Designing a minibinder against a DUF3868 domain-containing protein

The target is a DUF3868 domain-containing protein from Cytophagaceae.

Target sequence: MNRILLTLLLVICHELHIKAQELNPWLDSTQINKSALPIYVANGVIINPSEINIDFILSVEVVRDNQTNRWLGKLAKNGCVYIKADQQFDIITPKMYRLKKNIPDQATAVFYMLNGHFVSDSLKLSKASIRKVDVLSGKNYKNIDPEFYCLSIWTLTSEERGLPKDKNTIRIRGFQE

Starting binder sequence: MKRRFLLRYRDDDGNRFREIVEVDTNKNYSSEEILELIYFIIKLNGGPSDFPYKYVKLKPIKQ

The two are predicted to dock like this:
Amino acid sequence: MNRILLTLLLVICHELHIKAQELNPWLDSTQINKSALPIYVANGVIINPSEINIDFILSVEVVRDNQTNRWLGKLAKNGCVYIKADQQFDIITPKMYRLKKNIPDQATAVFYMLNGHFVSDSLKLSKASIRKVDVLSGKNYKNIDPEFYCLSIWTLTSEERGLPKDKNTIRIRGFQE
Amino acid sequence: MKRRFLLRYRDDDGNRFREIVEVDTNKNYSSEEILELIYFIIKLNGGPSDFPYKYVKLKPIKQ
Repeated sequence: MNRILLTLLLVICHELHIKAQELNPWLDSTQINKSALPIYVANGVIINPSEINIDFILSVEVVRDNQTNRWLGKLAKNGCVYIKADQQFDIITPKMYRLKKNIPDQATAVFYMLNGHFVSDSLKLSKASIRKVDVLSGKNYKNIDPEFYCLSIWTLTSEERGLPKDKNTIRIRGFQE
Repeated sequence: MKRRFLLRYRDDDGNRFREIVEVDTNKNYSSEEILELIYFIIKLNGGPSDFPYKYVKLKPIKQ
């Protein structure tokens, strides 16, 4: 085992991490989204494609570049798949999730996000599509209004977001399993 | 009270972007104060270190 090579790799990784922190002191790695997946919309509802029964699909429209999508904005940056289906979904909105997460009525500002992008509090989501809902608070950050909140909704798993799965496991490059 | 804003900006290549930002607020924030909260949120998710993008404008939308 080459101890010098392993040490160099660790130093390089540490150096890159330090530089990222200096450039963006607010970075929260749990809120990063590196997905290239399109957004799926069935009957006006954000869904996971696994919820669709193909036998009930009436039409599919794929829009690959939607820089001017005023409804979805940057949420559709990797394209949008619009589905009409003779199928119903169990719907929830960010506004309903605010109540479930007990964000105070006294909050000075509440923002709503889906997969790292701003959305309306009335956006229709399939309940089955939701993987995680985080409440971000200004109380945890220097020089941020402590009564500020952001409700951050994810329809992507950590793996789909491109996040590291397990940082406590080290695999040494060059070894055969 | 729900407030809506049009966020307009350009990237380094000059491409124009527009998106709607909606916020529930009980405080009469200026547009500059809202923009600071928007910067914070974008930086949380690993947005570019040089955000805001060039020529950033935040404009209130009538309710």

All structures and binding outcomes here are computational predictions, and none has been measured.

The first mutant, E19Y/Y29N, brings a large predicted loss. In the starting design, binder E19 on strand 2 lies against target K74, while loop residue Y29 hydrogen-bonds to target T108 and D145 and rests on T108 and A109. Asparagine is probably too short to replace that tyrosine, but the mutant has no reliable pose in which to check. The starting design remains the working design.

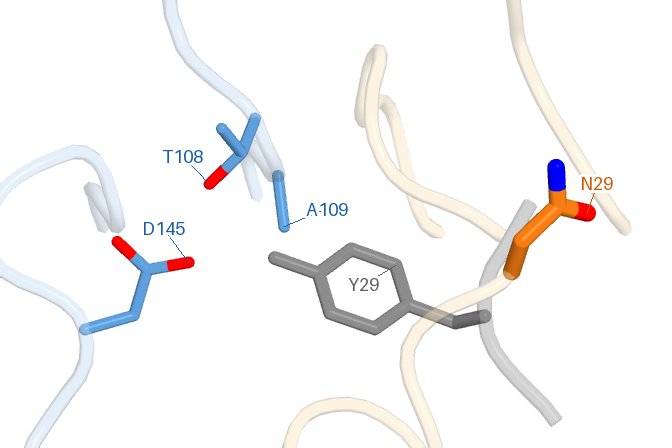
Y29N laid onto the earlier pose near target T108, A109 and D145, with the old side chain gray, the new one orange and target residues blue. In every panel, a dashed line is a polar contact in that particular model; the text follows the consensus of the predictions, so the two can differ.

With D24T/N26T, predicted affinity increases. On binder strand 2, T24 gives up the aspartate's salt bridge to target R98 and its contacts with Y112, but keeps the backbone hydrogen bond to V110. It also removes a negative charge near target D121, which may relieve repulsion. In the following loop, T26 preserves the hydrogen bonds to the backbone of target Q106, A107 and T108, and binder K27 gains a salt bridge to target D145. Either change could be responsible, and both enter the working design.

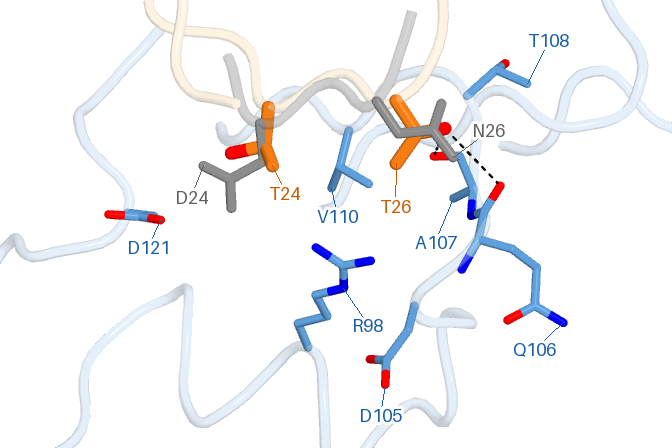
D24T and N26T with target R98, Q106, A107, T108, V110 and D121.

K43Q/N45S leaves predicted affinity about the same. Both binder helix residues only graze target L27, with N45 also brushing Q31. Afterward, Q43 rests on target W26 and S45 on Q31. These peripheral contacts seem to add little, and the changes are not kept.

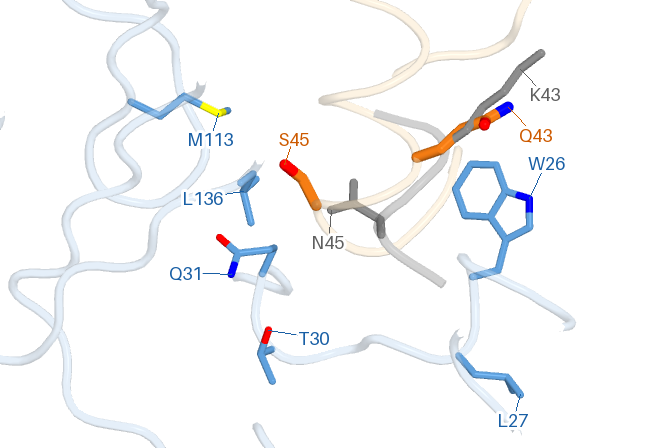
K43Q and N45S near target W26, L27 and Q31.

I20L/I34A comes out far behind in the prediction. Binder I34, in the helix, packs against target F111, whereas alanine makes no lasting contact. On strand 2, I20 only skims target F118, and L20 meets W71 instead as the binder shifts. Losing hydrophobic cover over target F111 is a plausible cost.

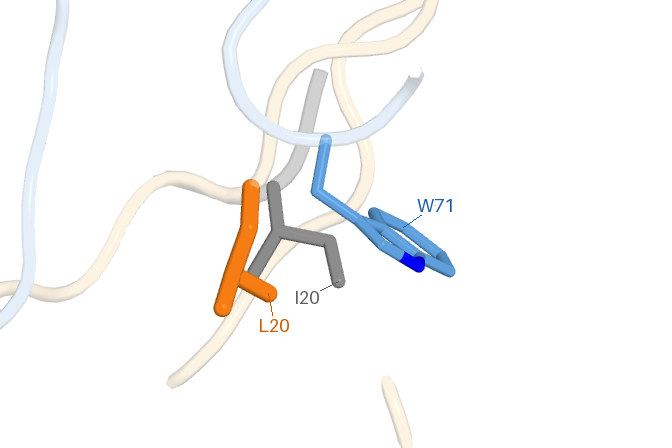
I20L beside target W71.

The modelled interaction gets much weaker with K2A/E19R/I34L/N45G. Alanine cannot form the salt bridge from binder K2, on strand 1, to target D121. The other changes replace E19, which at this stage hydrogen-bonds to the backbone of target F118, reshape the side chain on target F111 and put flexible glycine in the helix. No dependable pose emerges to separate these effects.

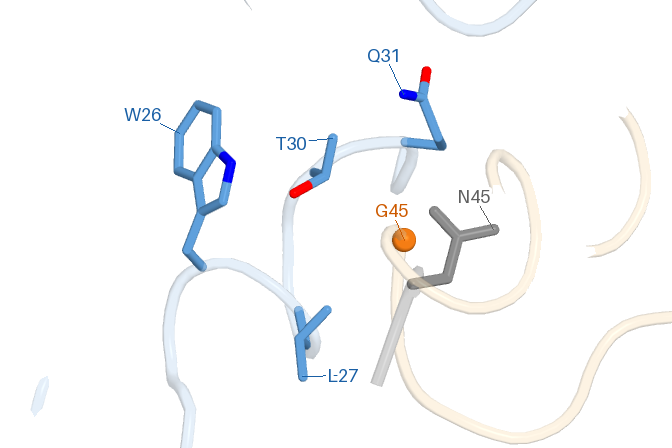
N45G near target W26, L27, T30 and Q31.

For E22D/Y29E/L44M/N45S, predicted affinity decreases. On binder strand 2, D22 retains the glutamate's hydrogen bonds to target S120 and the D121 backbone. E29, however, loses the tyrosine's hydrogen bonds and packing, and only grazes target T108. The pose shifts, and neither M44 nor S45 holds a steady contact. Trading an aromatic ring for a negative charge near target D145 may be part of the cost.

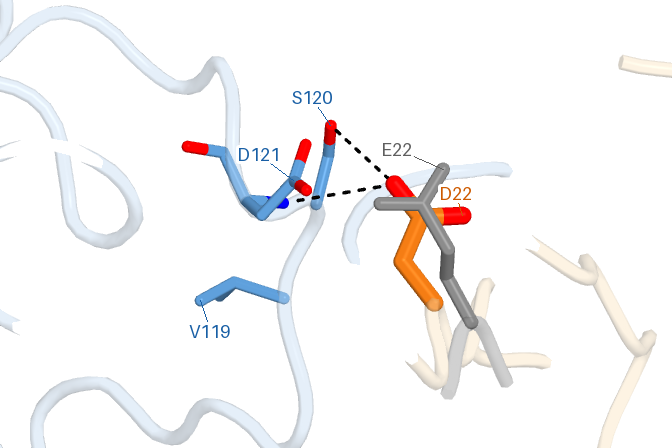
E22D with target V119, S120 and D121.

E19N/E22M/V23A/L44I is predicted to destabilize the complex greatly. Binder N19 loses the hydrogen bond to the target F118 backbone, and M22 loses those to S120 and D121. A23 still meets target F111 but, unlike valine, misses A109. In the helix, I44 picks up target D28 and Q31, which apparently cannot make up for the loosened strand.

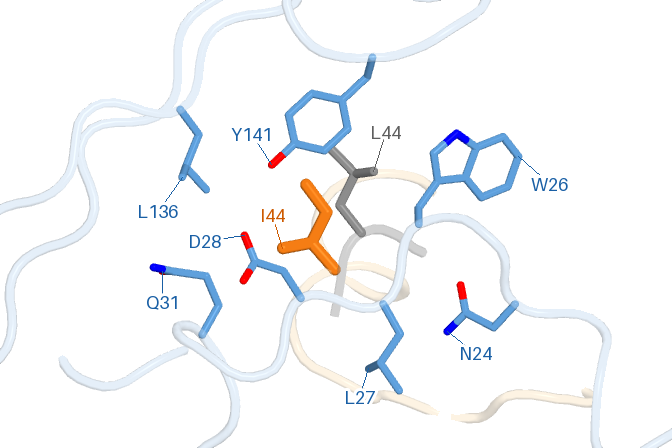
L44I among target L27, D28, Q31, L136 and Y141.

T25H/I38Y produces a large predicted loss. Binder H25, at the end of strand 2, touches target A109 just as threonine does. In the helix, I38 spans target F111 and F118, but tyrosine reaches only F118, and the binder shifts. The bulkier ring may fit poorly between the two phenylalanines.

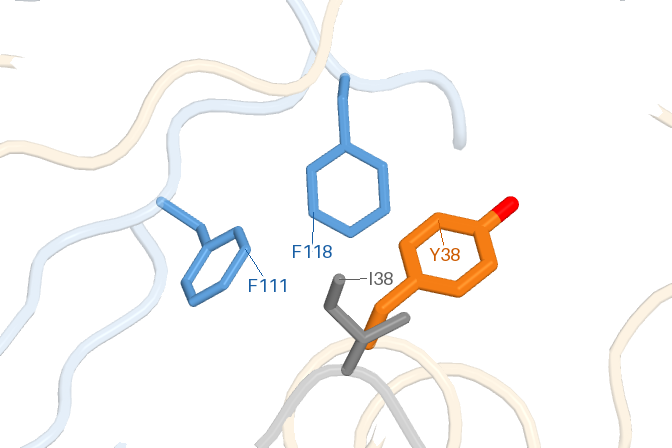
I38Y with target F111 and F118.

Predicted affinity falls steeply with E22F/T25N/T26S/I41Y. Binder I41 sits in the helix against target F111, F118, F148 and C150, a hydrophobic patch that tyrosine might crowd. Phenylalanine also removes the polar side chain at binder position 22, while N25 and S26 alter the stretch alongside target Q106 to A109. These are only possible causes, since the pose is uncertain.

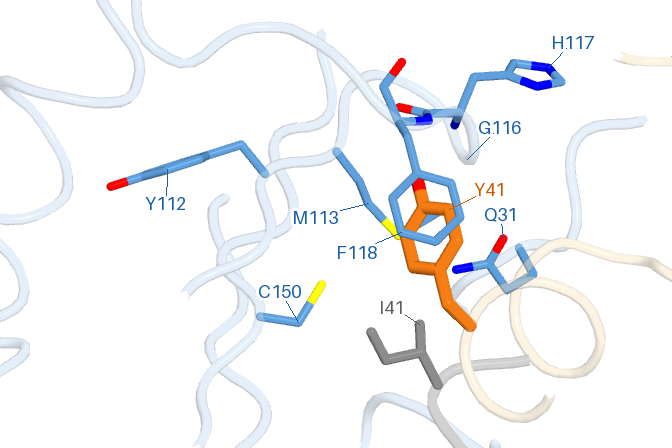
I41Y laid onto the earlier pose near target M113, F118 and C150.

F40Y/L44M comes out roughly level in the prediction. In the binder helix, F40 contacts target Y141, I144 and F148, whereas Y40 contacts G138 and F148. M44 only brushes target L136, where leucine packs against L27, L136 and Y141. The pose shifts, and binder K27 and Y29 lose their bonds to target D145. The contacts do not explain why this costs so little, and the working design stays as it is.

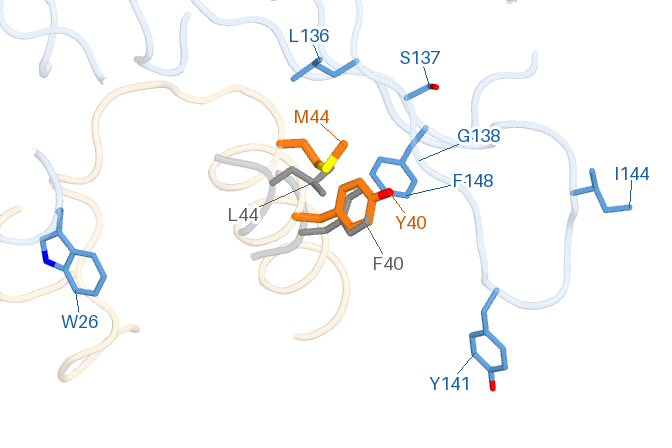
F40Y and L44M near target L136, G138, Y141, I144 and F148.

The modelled interaction gets weaker with Y9D/F17Q/E22Y/T25I. Two aromatic residues on the binder's strands go: Y9, which grazes target K74, and F17, which packs against it. D9 makes no steady contact and Q17 only a faint one. Y22 lies on target V119 and S120 without the glutamate's hydrogen bonds, while I25 keeps the contact with A109. The losses at target K74 and S120 could both contribute.

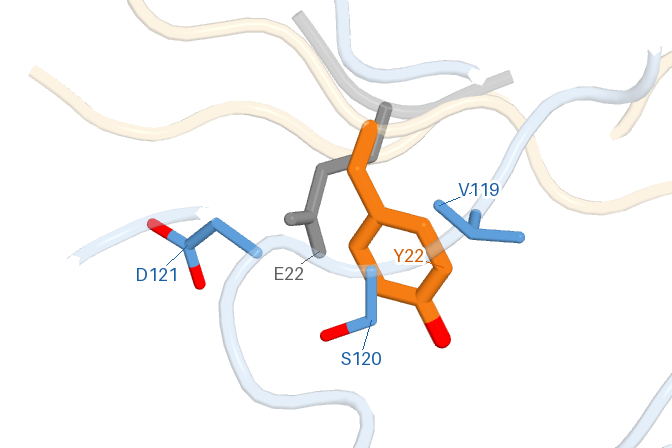
E22Y beside target V119, S120 and D121.

V23A/K27R/I41R/G46A falls far behind in the prediction, and no convincing pose is found. Arginine at binder position 41 would bring a charge into the hydrophobic patch around target F111, which is usually costly, and A23 would offer that patch less surface than valine. R27 at least preserves the charge that pairs with target D145, and loop residue G46 has only a faint contact with target L27 to lose.

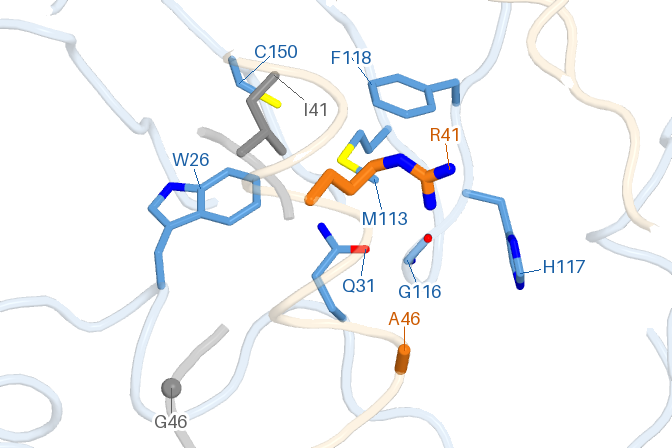
I41R and G46A laid onto the earlier pose near target W26, Q31, M113, F118 and C150.

R18K/I42W/L44M/G47V is predicted to stabilize the complex. Binder positions 18, on strand 2, and 47, in a loop, make no steady target contact before or after. In the helix, W42 just reaches target F118, where isoleucine has no lasting contact, and M44 keeps the leucine's packing on L136 and Y141 but not L27. These small differences do not explain the gain, and no single change can take the credit. All four join the working design.

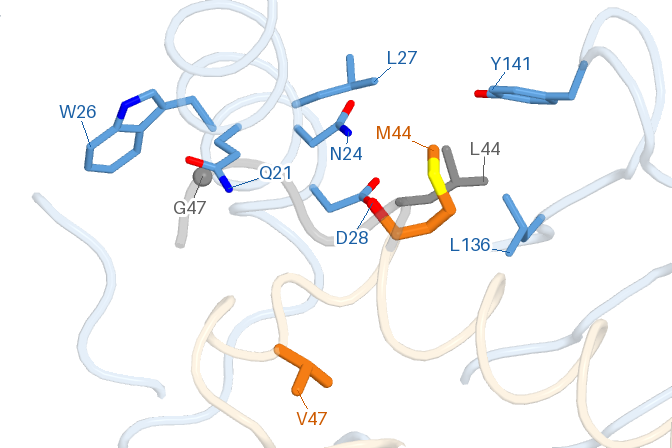
L44M and G47V near target W26, L27, L136 and Y141.

With E19L/V21A/V23P/F40H, predicted affinity decreases sharply and the pose becomes unreliable. Binder E19 now only skims target K74 and F118, but V21 and V23 together cover A109, F111 and F118. Alanine shrinks that cover, and proline tends to disrupt a strand. Histidine also makes binder position 40 more polar where it faces target L136, Y141, I144 and F148.

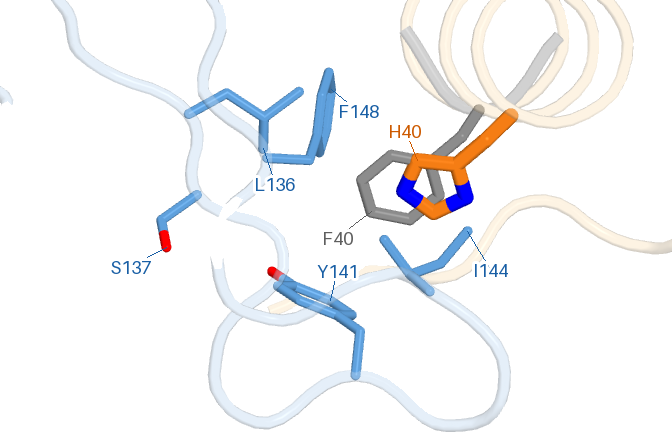
F40H laid onto the earlier pose near target L136, Y141, I144 and F148.

T25L/I41V gives a predicted loss. Binder L25 retains the contact with target A109. V41 still touches target M113, F118, F148 and C150, but loses F111, as does binder I34. Valine is one carbon smaller than isoleucine and may underfill this site, although the change at position 25 cannot be excluded as the cause.

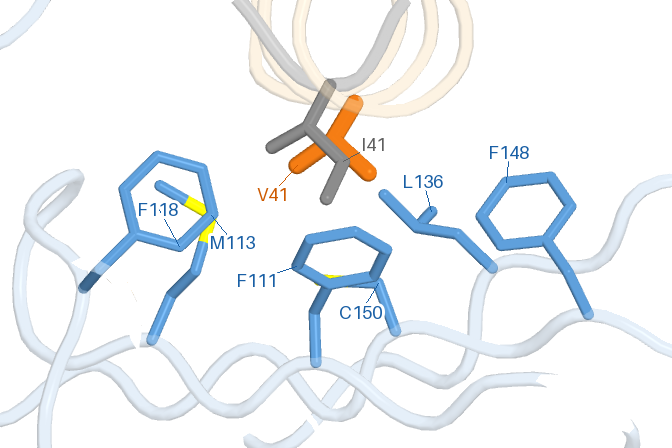
I41V among target F111, M113, F118, F148 and C150.

F17H/T24D/L37A/M44A comes out behind in the prediction. Binder H17 adds a hydrogen bond to target K74, and D24 restores the salt bridge to R98, along with the like charge near D121. In the helix, A37 still touches target F111 and F148 with a smaller side chain, while A44 loses Y141 and only grazes L136. The added polar bonds seem not to compensate for thinner hydrophobic packing.

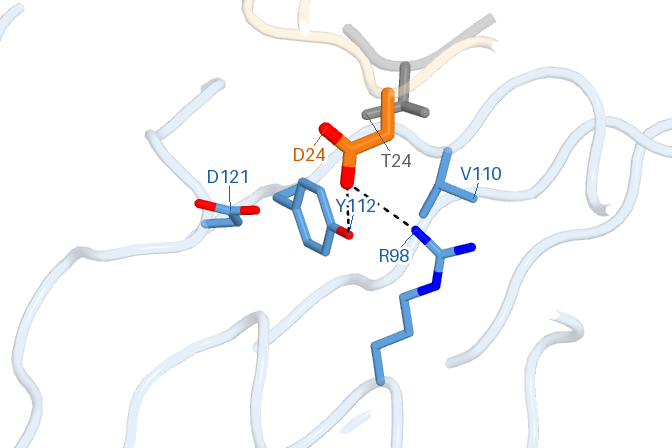
T24D with target R98, V110, Y112 and D121.

L7A/E19R/I38M/N45A is predicted to destabilize the complex. Binder A7, on strand 1, loses a faint contact with target F118, and A45 remains peripheral. R19 gains packing on target R70 and F118 and a hydrogen bond to the F118 backbone, while M38 keeps both F111 and F118. Yet the pose shifts and binder V21 leaves those two phenylalanines, which may outweigh the new contacts.

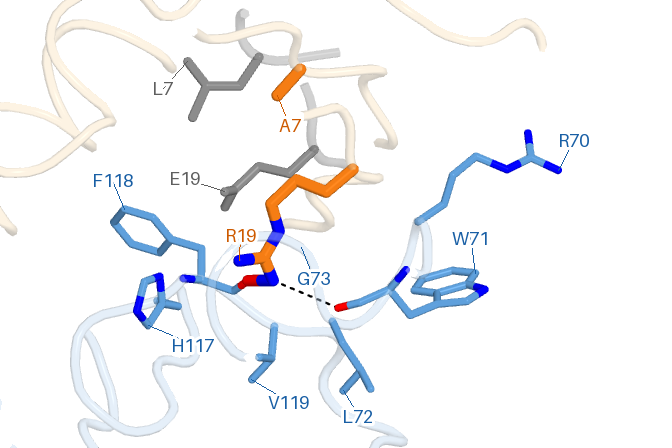
E19R and L7A near target R70, W71 and F118.

The modelled interaction gets much weaker with T24D/L37G/F40Y/I41L. Binder D24 again pairs with target R98 and sits near D121, but the helix loses contacts at each changed position. G37 leaves target F111 and only brushes F148, Y40 loses L136 and F148, and L41 loses F148. This erosion around target F148, together with glycine's tendency to weaken helices, is a likely explanation.

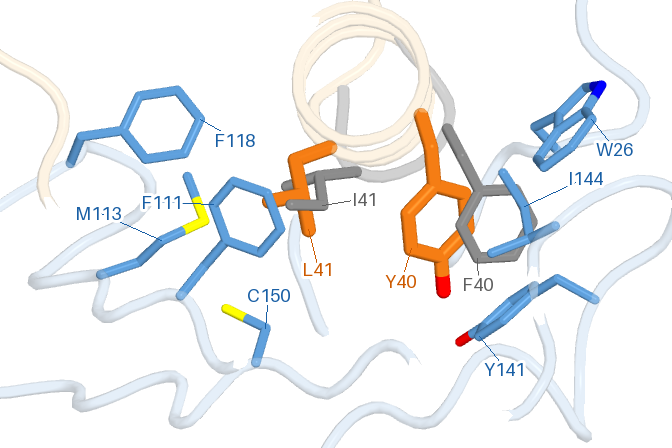
I41L and F40Y near target F111, M113, F118, Y141 and I144.

E19D/E22R/Y29L/F40H results in a large predicted loss. Binder D19 settles against target K74. R22 removes the like charge near target D121, but also the hydrogen bonds to S120 and the D121 backbone. L29 retains only packing on target T108, and H40 loses L136 and I144. The missing hydrogen bonds and reduced packing probably act together, and the working design is unchanged.

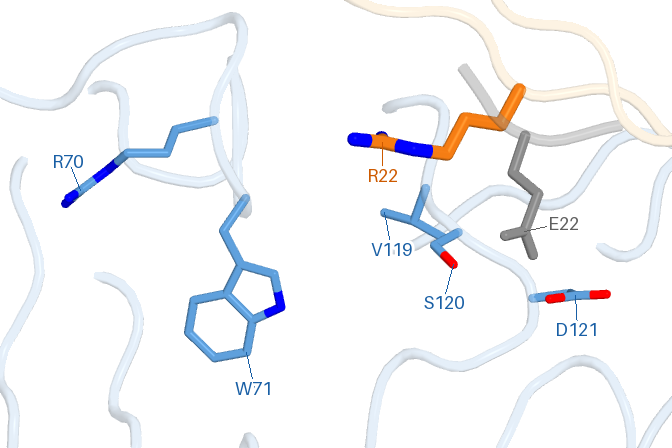
E22R near target V119, S120 and D121.

The best design overall carries R18K/D24T/N26T/I42W/L44M/G47V. It comes out far ahead of the starting design in the prediction, and its interface is modelled with confidence.

Final binder sequence: MKRRFLLRYRDDDGNRFKEIVEVTTTKNYSSEEILELIYFIWKMNGVPSDFPYKYVKLKPIKQ

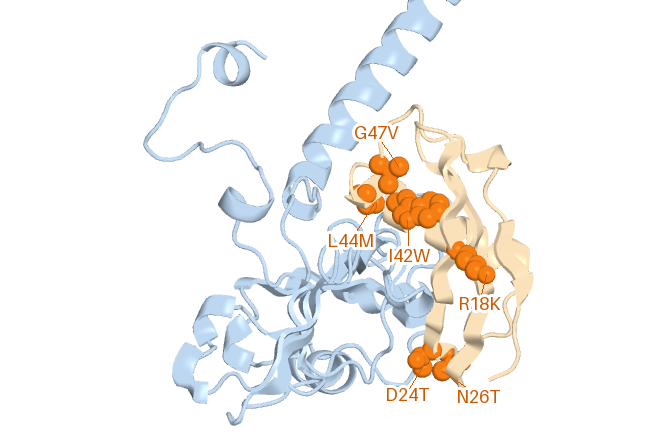
The whole final complex, with the target pale blue, the binder pale orange and side chains that differ from the start as orange spheres.

The predictions favor a binder that covers the target's hydrophobic surface around F111, F118 and F148 with closely fitting aliphatic side chains. Binder V21 and V23 supply these from strand 2, and I34, L37, I38 and I41 from the helix. Next to them, the favored design places aromatic F40 and hydrophobic M44 against target L136 and Y141, and aromatic F17 against target K74.

Polar contacts appear to hold the binder in register. The predictions favor T24 and T26, taken together, along the backbone of target Q106 to V110, even without a salt bridge to R98. They also favor keeping binder E22 for its hydrogen bonds to target S120 and the D121 backbone, and Y29 for its ring and its bonds to target T108 and D145. Binder K2 and K27 provide positive partners for target D121 and D145.

Because every mutant combines changes, the cautions rest on patterns. Every mutant that alters binder position 19, 22, 29 or 41 is predicted to bind more weakly, while positions 43 and 45 appear more tolerant. The predictions argue against shrinking, enlarging or charging the side chains over target F111, against proline in strand 2 or glycine in the helix, and against giving up hydrophobic packing for extra polar contacts.